# Reading a Nanobody Interface, Substitution by Substitution

The target, a DUF3024 domain-containing protein from Paenibacillus: MDDFTKKRIQKIMNNYTENALPEHIKSQIKVGYKIRGNNVTLFQERQAFRSDQWVQLPIAQFRLAENVWKVYWQDSKNKWHFVDDIEPSENFEAQLEIVNNGHNGVFMLY

The starting nanobody, 113 residues long: DVQLQASGGGSVQAGGSLRLSCVASQNISDINKLGWYRQVPGSQRERVALIYNELNYYAGSVEGRFTISRDNAKNSIYLQMNNLKPEDSAVYYCRADLYGIYWGQGTQVTVSS

Co-folded model of the target and the binder:
């Protein structure tokens, strides 16, 4: 994606990940993101039960193609699948809001 | 493609225990993400327990009381629920993430005070 779009997405995601979780959850779980090419990947980060190991659990991936954002979920073999009942959209914030609201259990922030 | 059969729900008094079972229609030994979820009417499903890459994760409200486990030989995942509270009353669903998201049909847990 071009530099203007990347900087815009970074502003949105910085604000989102800083404010996404309720205060009582933030001590145990963090939310972060990565941008690679045209892909924006949202993660939760937390420790496993009885472990000091911090783990990144993918939540969703937003892929930009042909000027629209498609939303993907990751299976247990690390393959990404398009969520076919989420309409592609030019509006990144709309796609992020769908993920934030869980989409009937498909996405879990915490 | 994958069918999940949940069982083990029921009614118990507060402080009681239940063990939920979920049997998959196919081999689950290579599945690295398996979970139990619960839902009360009018609310979104919440994840209560997860196995991910052989590590276990729990919601704060159930940590120390619930234990998720799997038995690959029986194609099954379990949720042991101890010291049950009225707020644990919900329909409990197992979930497997394969080439699609597969849910069990749910099993009702009702905890009376």
């Amino acid at each position: 994606m071009d530099d203007f779009t990347k900087k815009r997405i970074q502003k949105i995601m910085n604000n989102y990940t800083e404010n996404a979780l309720p205060e009582h959850i933030k001590s145990q779980i963090k939310v972060g993101y990565k941008i690679r090419g045209n892909n924006v990947t949202l993660f939760q980060e937390r420790q496993a039960f009885r472990s000091d190991q911090w783990v990144q659990l993918p939540i969703a991936q937003f892929r930009l193609a042909e000027n629209v954002w498609k939303v993907y979920w990751q299976d247990s073999k690390n393959k990404w699948h398009f969520v076919d009942d989420i309409e592609p959209s030019e509006n990144f914030e709309a796609q992020l809001e769908i993920v934030n609201n869980g989409h009937n259990g498909v996405f879990m922030l915490y | 493609d994958v069918q999940l059969q949940a069982s083990g729900g029921g009614s118990v008094q507060a402080g009681g225990s239940l063990r939920l079972s979920c049997v998959a229609s196919q081999n689950i030994s290579d599945i690295n993400k398996l979970g139990w979820y619960r839902q009360v009417p009018g609310s979104q499903r919440e994840r209560v327990a997860l196995i991910y890459n052989e590590l276990n994760y729990y919601a704060g409200s159930v940590e120390g009381r619930f234990t998720i486990s799997r038995d690959n030989a029986k194609n099954s995942i379990y949720l042991q629920m101890n010291n049950l509270k009225p707020e644990d009353s919900a329909v409990y669903y197992c979930r497997a993430d394969l080439y699609g998201i597969y849910w069990g049909q749910g099993t009702q847990v009702t905890v009376s005070s």

Numbering runs sequentially along each chain, without an antibody scheme. The binder's CDR2 lies against the target's strand and loop residues Arg46 to Phe49, Leu57 and Pro58. CDR1 reaches the target's Ser76, while CDR3 meets Trp73, Ser76, Gly105 and Val106.

All structures and binding outcomes here are computed, not measured. Every substitution is in the binder, and each mutant is compared with the template, the best design so far.

## Threonine in place of Tyr58

Tyr58, in CDR2, packs against the target's Phe49 and hydrogen-bonds through its backbone to Arg46. When you put threonine here, predicted affinity falls sharply. The mutant has no reliable pose. Threonine keeps the backbone groups, so the missing aromatic ring is the likely cause.

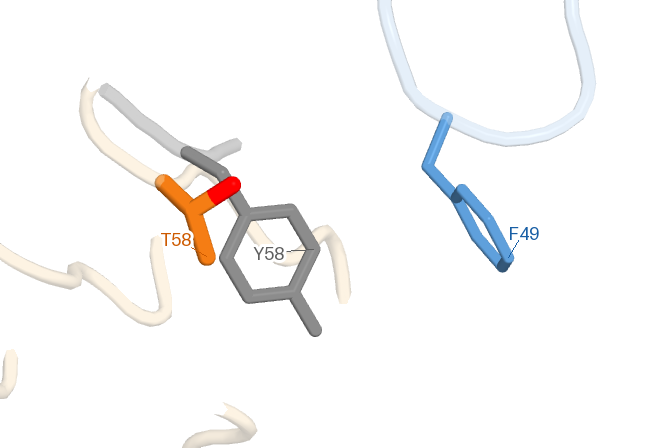
Threonine (orange) replaces Tyr58 (gray) beside the target's Phe49 (blue). The close-ups each come from a single predicted structure, whose polar contacts are dashed; the discussion ignores those that don't recur across predictions.

## Tyrosine in place of Leu98

Leu98, in CDR3, grazes the target's Trp73, Asp75, Ser76 and His81. The predicted outcome for tyrosine is essentially no change in affinity. The ring brushes Lys77 instead of His81, but every contact stays faint, suggesting a peripheral position.

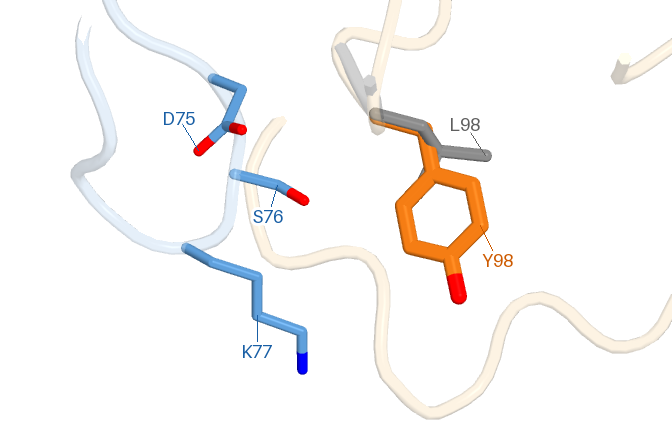
Tyrosine replaces Leu98 near the target's Asp75, Ser76 and Lys77.

## Aspartate in place of Tyr99

Tyr99, also in CDR3, lightly touches the target's Trp73, Asp75, Lys77 and His81. Introduce aspartate and what you get is an improvement in predicted binding, so Asp99 enters the template. Only a faint contact with Trp73 remains. The negative charge may suit nearby Lys77, but no salt bridge appears, and the contacts leave the gain unexplained.

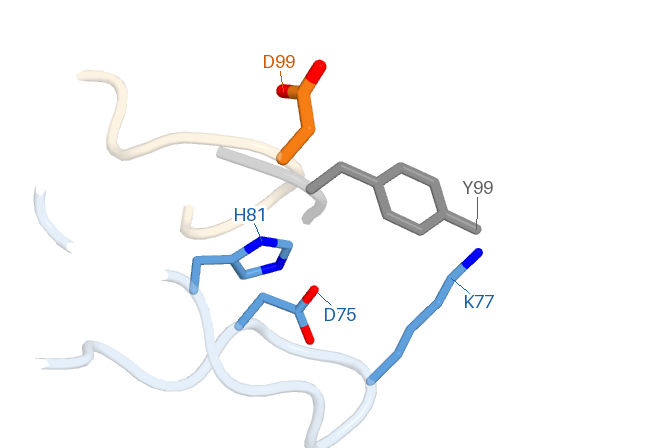
Aspartate replaces Tyr99, with the target's Asp75, Lys77 and His81.

## Isoleucine in place of Leu50, phenylalanine in place of Tyr58

In CDR2, Leu50 skims the target's Leu57, and Tyr58 rests on Phe49. Against the template, this pair likely loses on binding. No pose is dependable. Either the missing hydroxyl at 58 or the altered branching at 50 could be responsible.

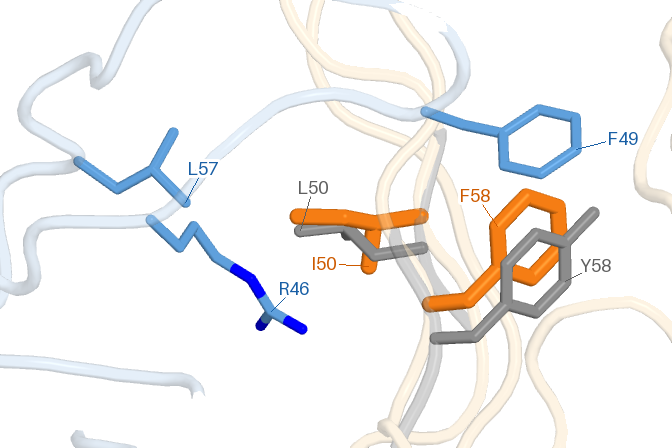
Ile50 and Phe58 appear with the target's Arg46, Phe49 and Leu57.

## Arginine in place of Lys33

In the current template, Lys33 of CDR1 only just reaches the target's Ser76. Our model suggests that arginine has little effect on recognition, and the template keeps lysine. Arg33 hydrogen-bonds to the target's backbone at Pro58 and Gln74, packs on Ser76 and bonds to it through its own backbone. Meanwhile the binder's Arg47 loses its hydrogen bond to the target's Gln44, perhaps offsetting these additions.

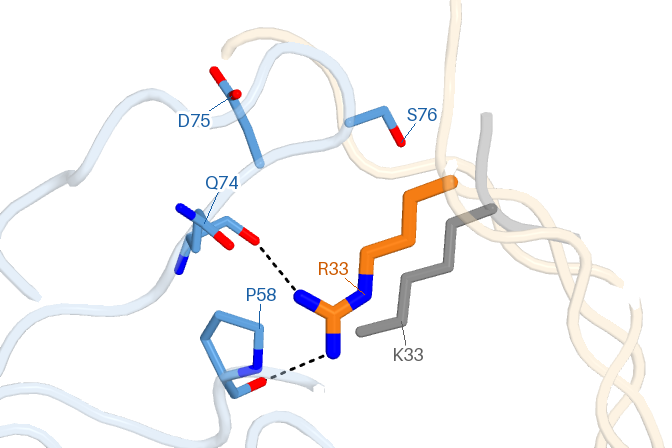
Arginine replaces Lys33 among the target's Pro58, Gln74, Asp75 and Ser76.

## Glutamine in place of Tyr58

Tyr58 engages the target's Arg46 and Phe49. Glutamine renders the binder less potent in the prediction. Gln58 hardly meets either residue, and the binder's Glu63 and Arg47 lose contacts with the target's Phe49 and Gln44. CDR1 gains a salt bridge to the target's Lys77 and hydrogen bonds to Ser76 and Asn78, but these apparently cannot compensate for the lost aromatic packing.

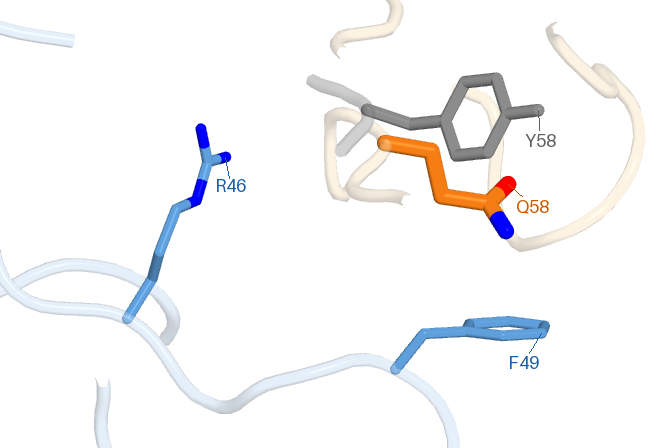
Glutamine replaces Tyr58 beside the target's Arg46 and Phe49.

## Tyrosine in place of Gly100

Gly100, in CDR3, has marginal contact with the target's Trp73. When you put tyrosine here, predicted affinity holds, and the template is unchanged. The ring also merely grazes Trp73, so it probably adds little packing. Elsewhere, the binder's Arg47 no longer sits close to the target's like-charged Arg46.

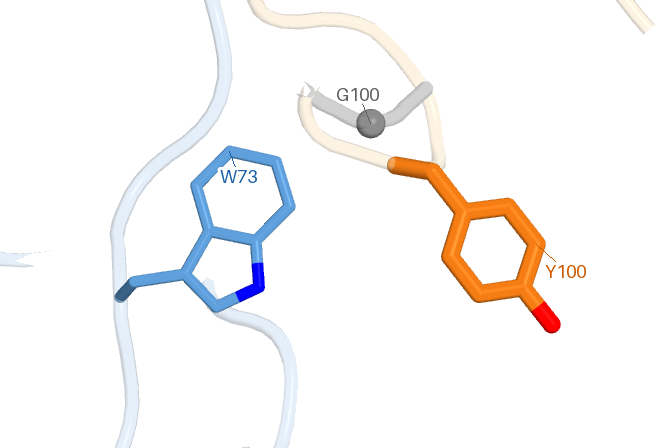
Tyrosine replaces Gly100 near the target's Trp73.

## Glutamate in place of Lys33

Lys33 brushes the target's Ser76. For glutamate, the predicted outcome is a large loss of affinity. No trustworthy pose emerges. A carboxylate plausibly fares poorly near the target's backbone carbonyls and acidic Asp75.

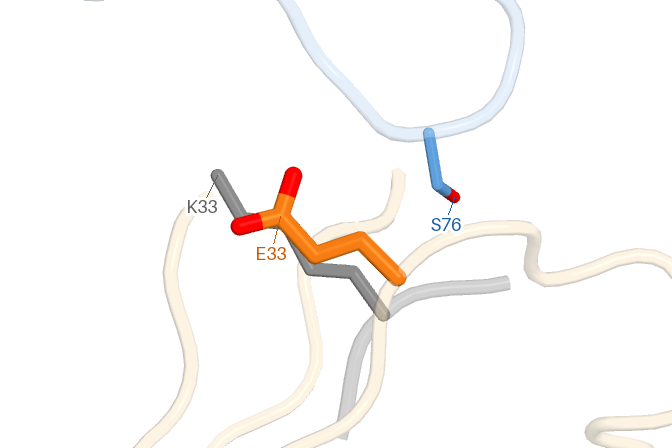
Glutamate replaces Lys33 beside the target's Ser76.

## Serine in place of Lys33

Again the starting point is lysine's light touch on the target's Ser76. Introduce serine and you get a decline in predicted binding. Ser33 packs on Ser76, and the binder's framework gains packing on the target's Asn101 and Met108 while losing its bond to Gln44. Lysine's charge or reach may matter more than its sparse contacts imply.

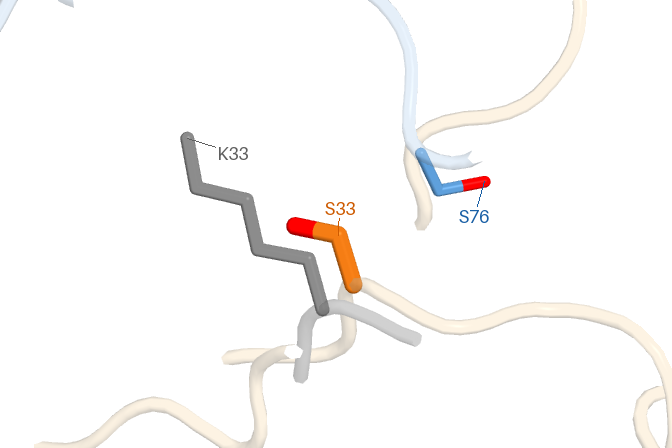
Serine replaces Lys33 next to the target's Ser76.

## Methionine in place of Asn56

Asn56, in CDR2, makes a backbone-to-backbone hydrogen bond with the target's Phe49. Against the template, methionine likely ties on binding. The bond persists, as one would expect of a contact that needs no particular side chain.

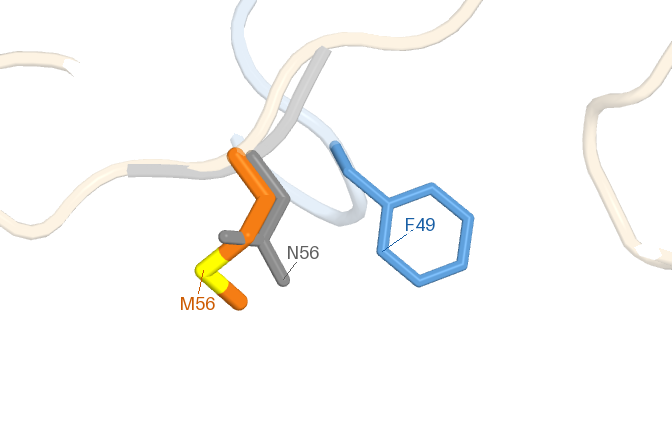
Methionine replaces Asn56 beside the target's Phe49.

## Aspartate in place of Lys33, leucine in place of Tyr58

Lys33 grazes the target's Ser76, while Tyr58 contacts Arg46 and Phe49. Our model suggests that the pair severely hinders recognition. The pose is uncertain. Charge reversal and ring removal could both contribute, and this mutant alone cannot separate them.

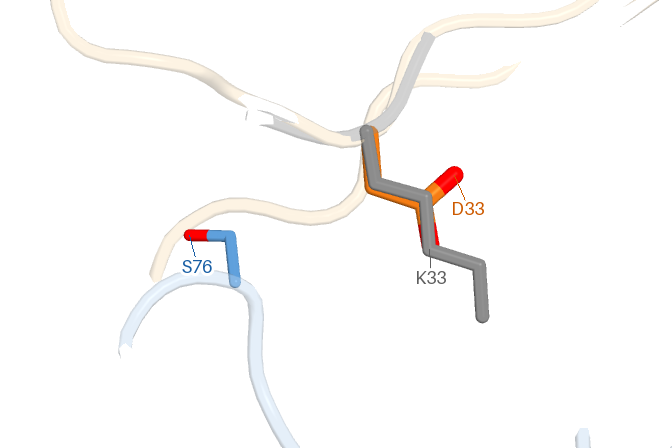
Asp33, with the mutant laid onto the template's pose, is shown with the target's Ser76.

## Leucine in place of Tyr58

Here only Tyr58, the partner of the target's Phe49, changes. Leucine renders the binder less potent by prediction, without a reliable pose. Hydrophobicity alone seems insufficient. The drop is smaller than with Asp33 included, suggesting that the aspartate adds its own penalty.

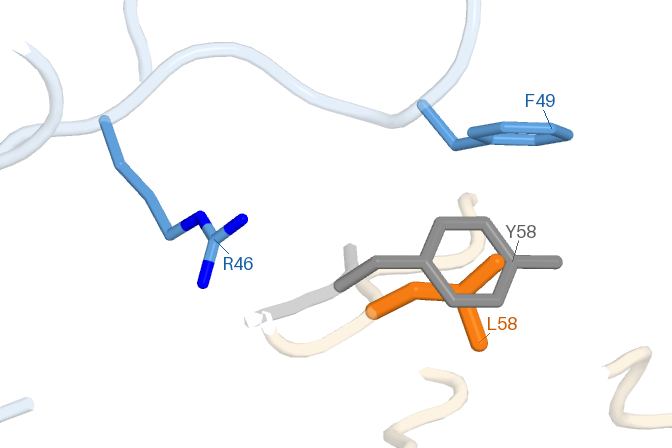
Leucine replaces Tyr58 near the target's Arg46 and Phe49.

## Arginine in place of Lys33, tyrosine in place of Gly100

Lys33 and Gly100 lightly touch the target's Ser76 and Trp73, respectively. When you put in both substitutions, predicted affinity rises, and both join the template.

Arg33 hydrogen-bonds to the side chain and backbone of the target's Gln74, and both packs on and bonds to Ser76. The binder's Asn32 gains hydrogen bonds to the target's Ser76 and Asn78, and its Tyr57 gains packing on Val55, although the bond to the target's Gln44 is lost. Tyr100 still only grazes Trp73. Each substitution tied alone, so the gain appears to need both, perhaps because Tyr100 helps position the loops.

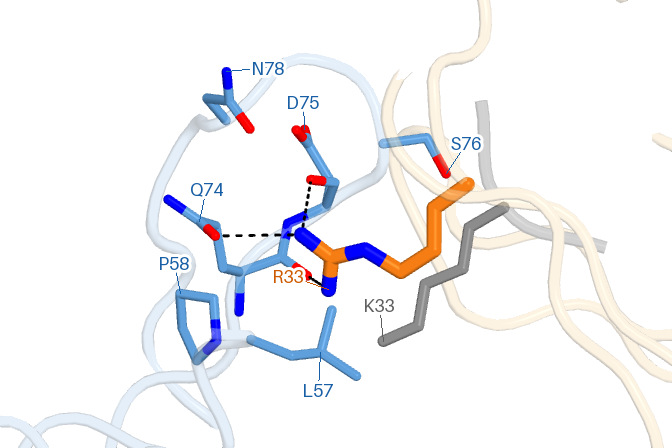
Arginine replaces Lys33 amid the target's Leu57, Pro58, Gln74, Asp75, Ser76 and Asn78.

## Tyrosine in place of Leu50, methionine in place of Tyr58

Leu50 brushes the target's Leu57, and Tyr58 packs on Phe49. The predicted outcome for this pair is a large loss of affinity, with no dependable pose. Losing the ring at 58 fits earlier declines, but added bulk at 50 may also contribute.

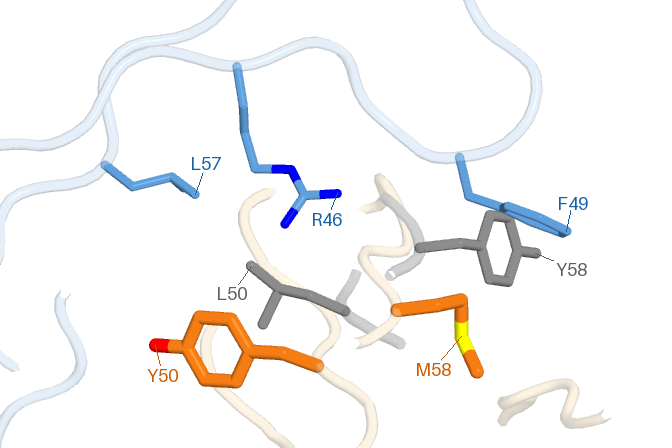
Tyr50 and Met58 appear with the target's Arg46, Phe49 and Leu57.

## Isoleucine in place of Leu34

Leu34, in CDR1, has no persistent contact with the target. Introduce isoleucine and you get an improvement in predicted binding, so Ile34 enters the template. It makes no steady contact either, and the binder's Asn32 loses one hydrogen bond to the target's Ser76 backbone. The contacts do not explain the gain, though altered packing beneath CDR1 is a possibility.

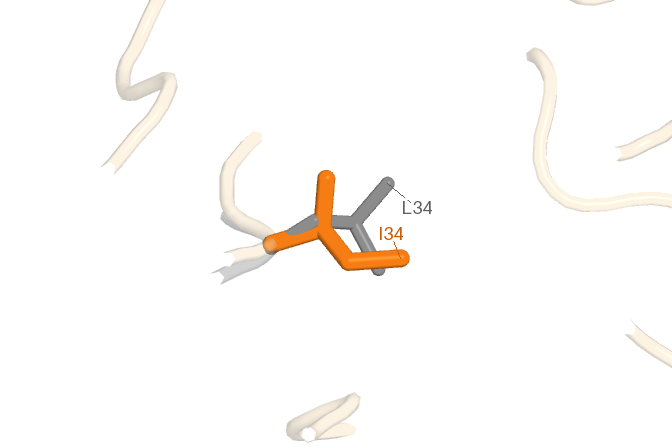
Isoleucine replaces Leu34, with no target residue close enough to draw.

## Lysine in place of Tyr52

Tyr52, in CDR2, packs on the target's Val55 and Leu57. Against the template, lysine likely loses on binding by a wide margin. No convincing pose results. A flexible, charged side chain is probably a poor substitute for a ring on this hydrophobic patch.

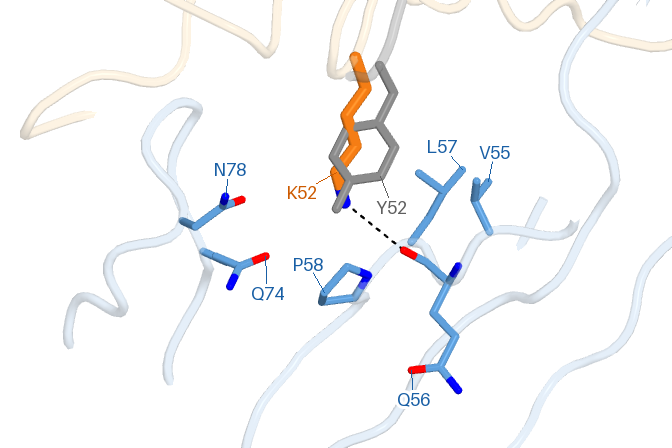
Lysine replaces Tyr52 near the target's Val55, Gln56, Leu57, Pro58, Gln74 and Asn78.

## Leucine in place of Tyr58 on the updated template

Tyr58 still contacts the target's Arg46 and Phe49. Our model suggests that leucine greatly hinders recognition, again leaving the pose unresolved. The substitutions adopted since the earlier leucine mutant apparently do not make this tyrosine dispensable.

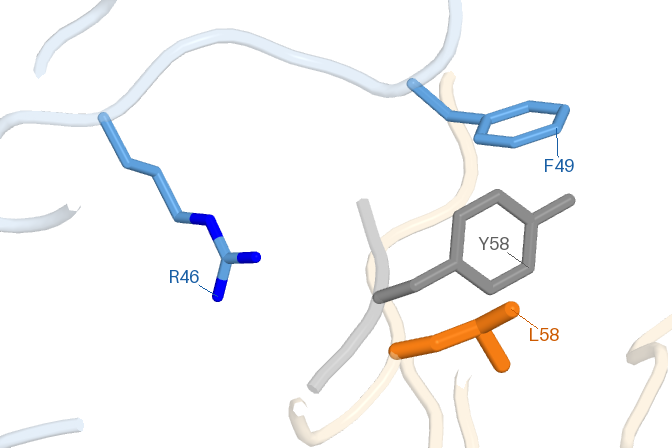
Leucine replaces Tyr58 beside the target's Arg46 and Phe49.

## The resulting design

The best design overall carries Arg33, Ile34, Asp99 and Tyr100. It is predicted to bind far better than the start, with a confidently modelled interface.

Its sequence: DVQLQASGGGSVQAGGSLRLSCVASQNISDINRIGWYRQVPGSQRERVALIYNELNYYAGSVEGRFTISRDNAKNSIYLQMNNLKPEDSAVYYCRADLDYIYWGQGTQVTVSS

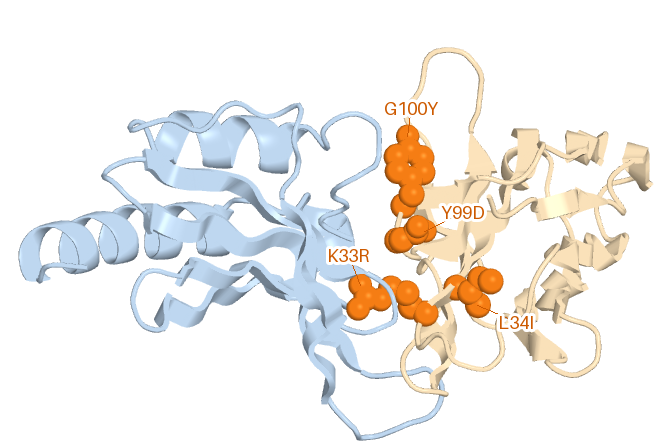
The final complex shows the target in pale blue, the binder in pale orange and the changed side chains as orange spheres.

## What this target wants from a binder

The predictions favor two main contact regions. In CDR2, they favor Tyr58 against the target's Phe49 and Tyr52 against Val55 and Leu57. The binder's Leu55 and Tyr57 add packing, while position 56 bonds through its backbone and tolerates methionine.

At the target's Gln74 to Asn78 stretch, they favor a long, positive hydrogen-bond donor at binder position 33, best as arginine paired with Tyr100. The binder's Asn32 and Asp97 add hydrogen bonds there, and its Asp30 forms a salt bridge with the target's Lys77. Nearby, the binder's Ile101 packs on the target's Trp73 and Val106. Asp99 and Ile34 are also favored despite little or no direct contact.

The predictions argue against non-aromatic residues at binder position 58, lysine at 52, and acidic residues or serine at 33. Position 50 remains unsettled because it never changes without 58.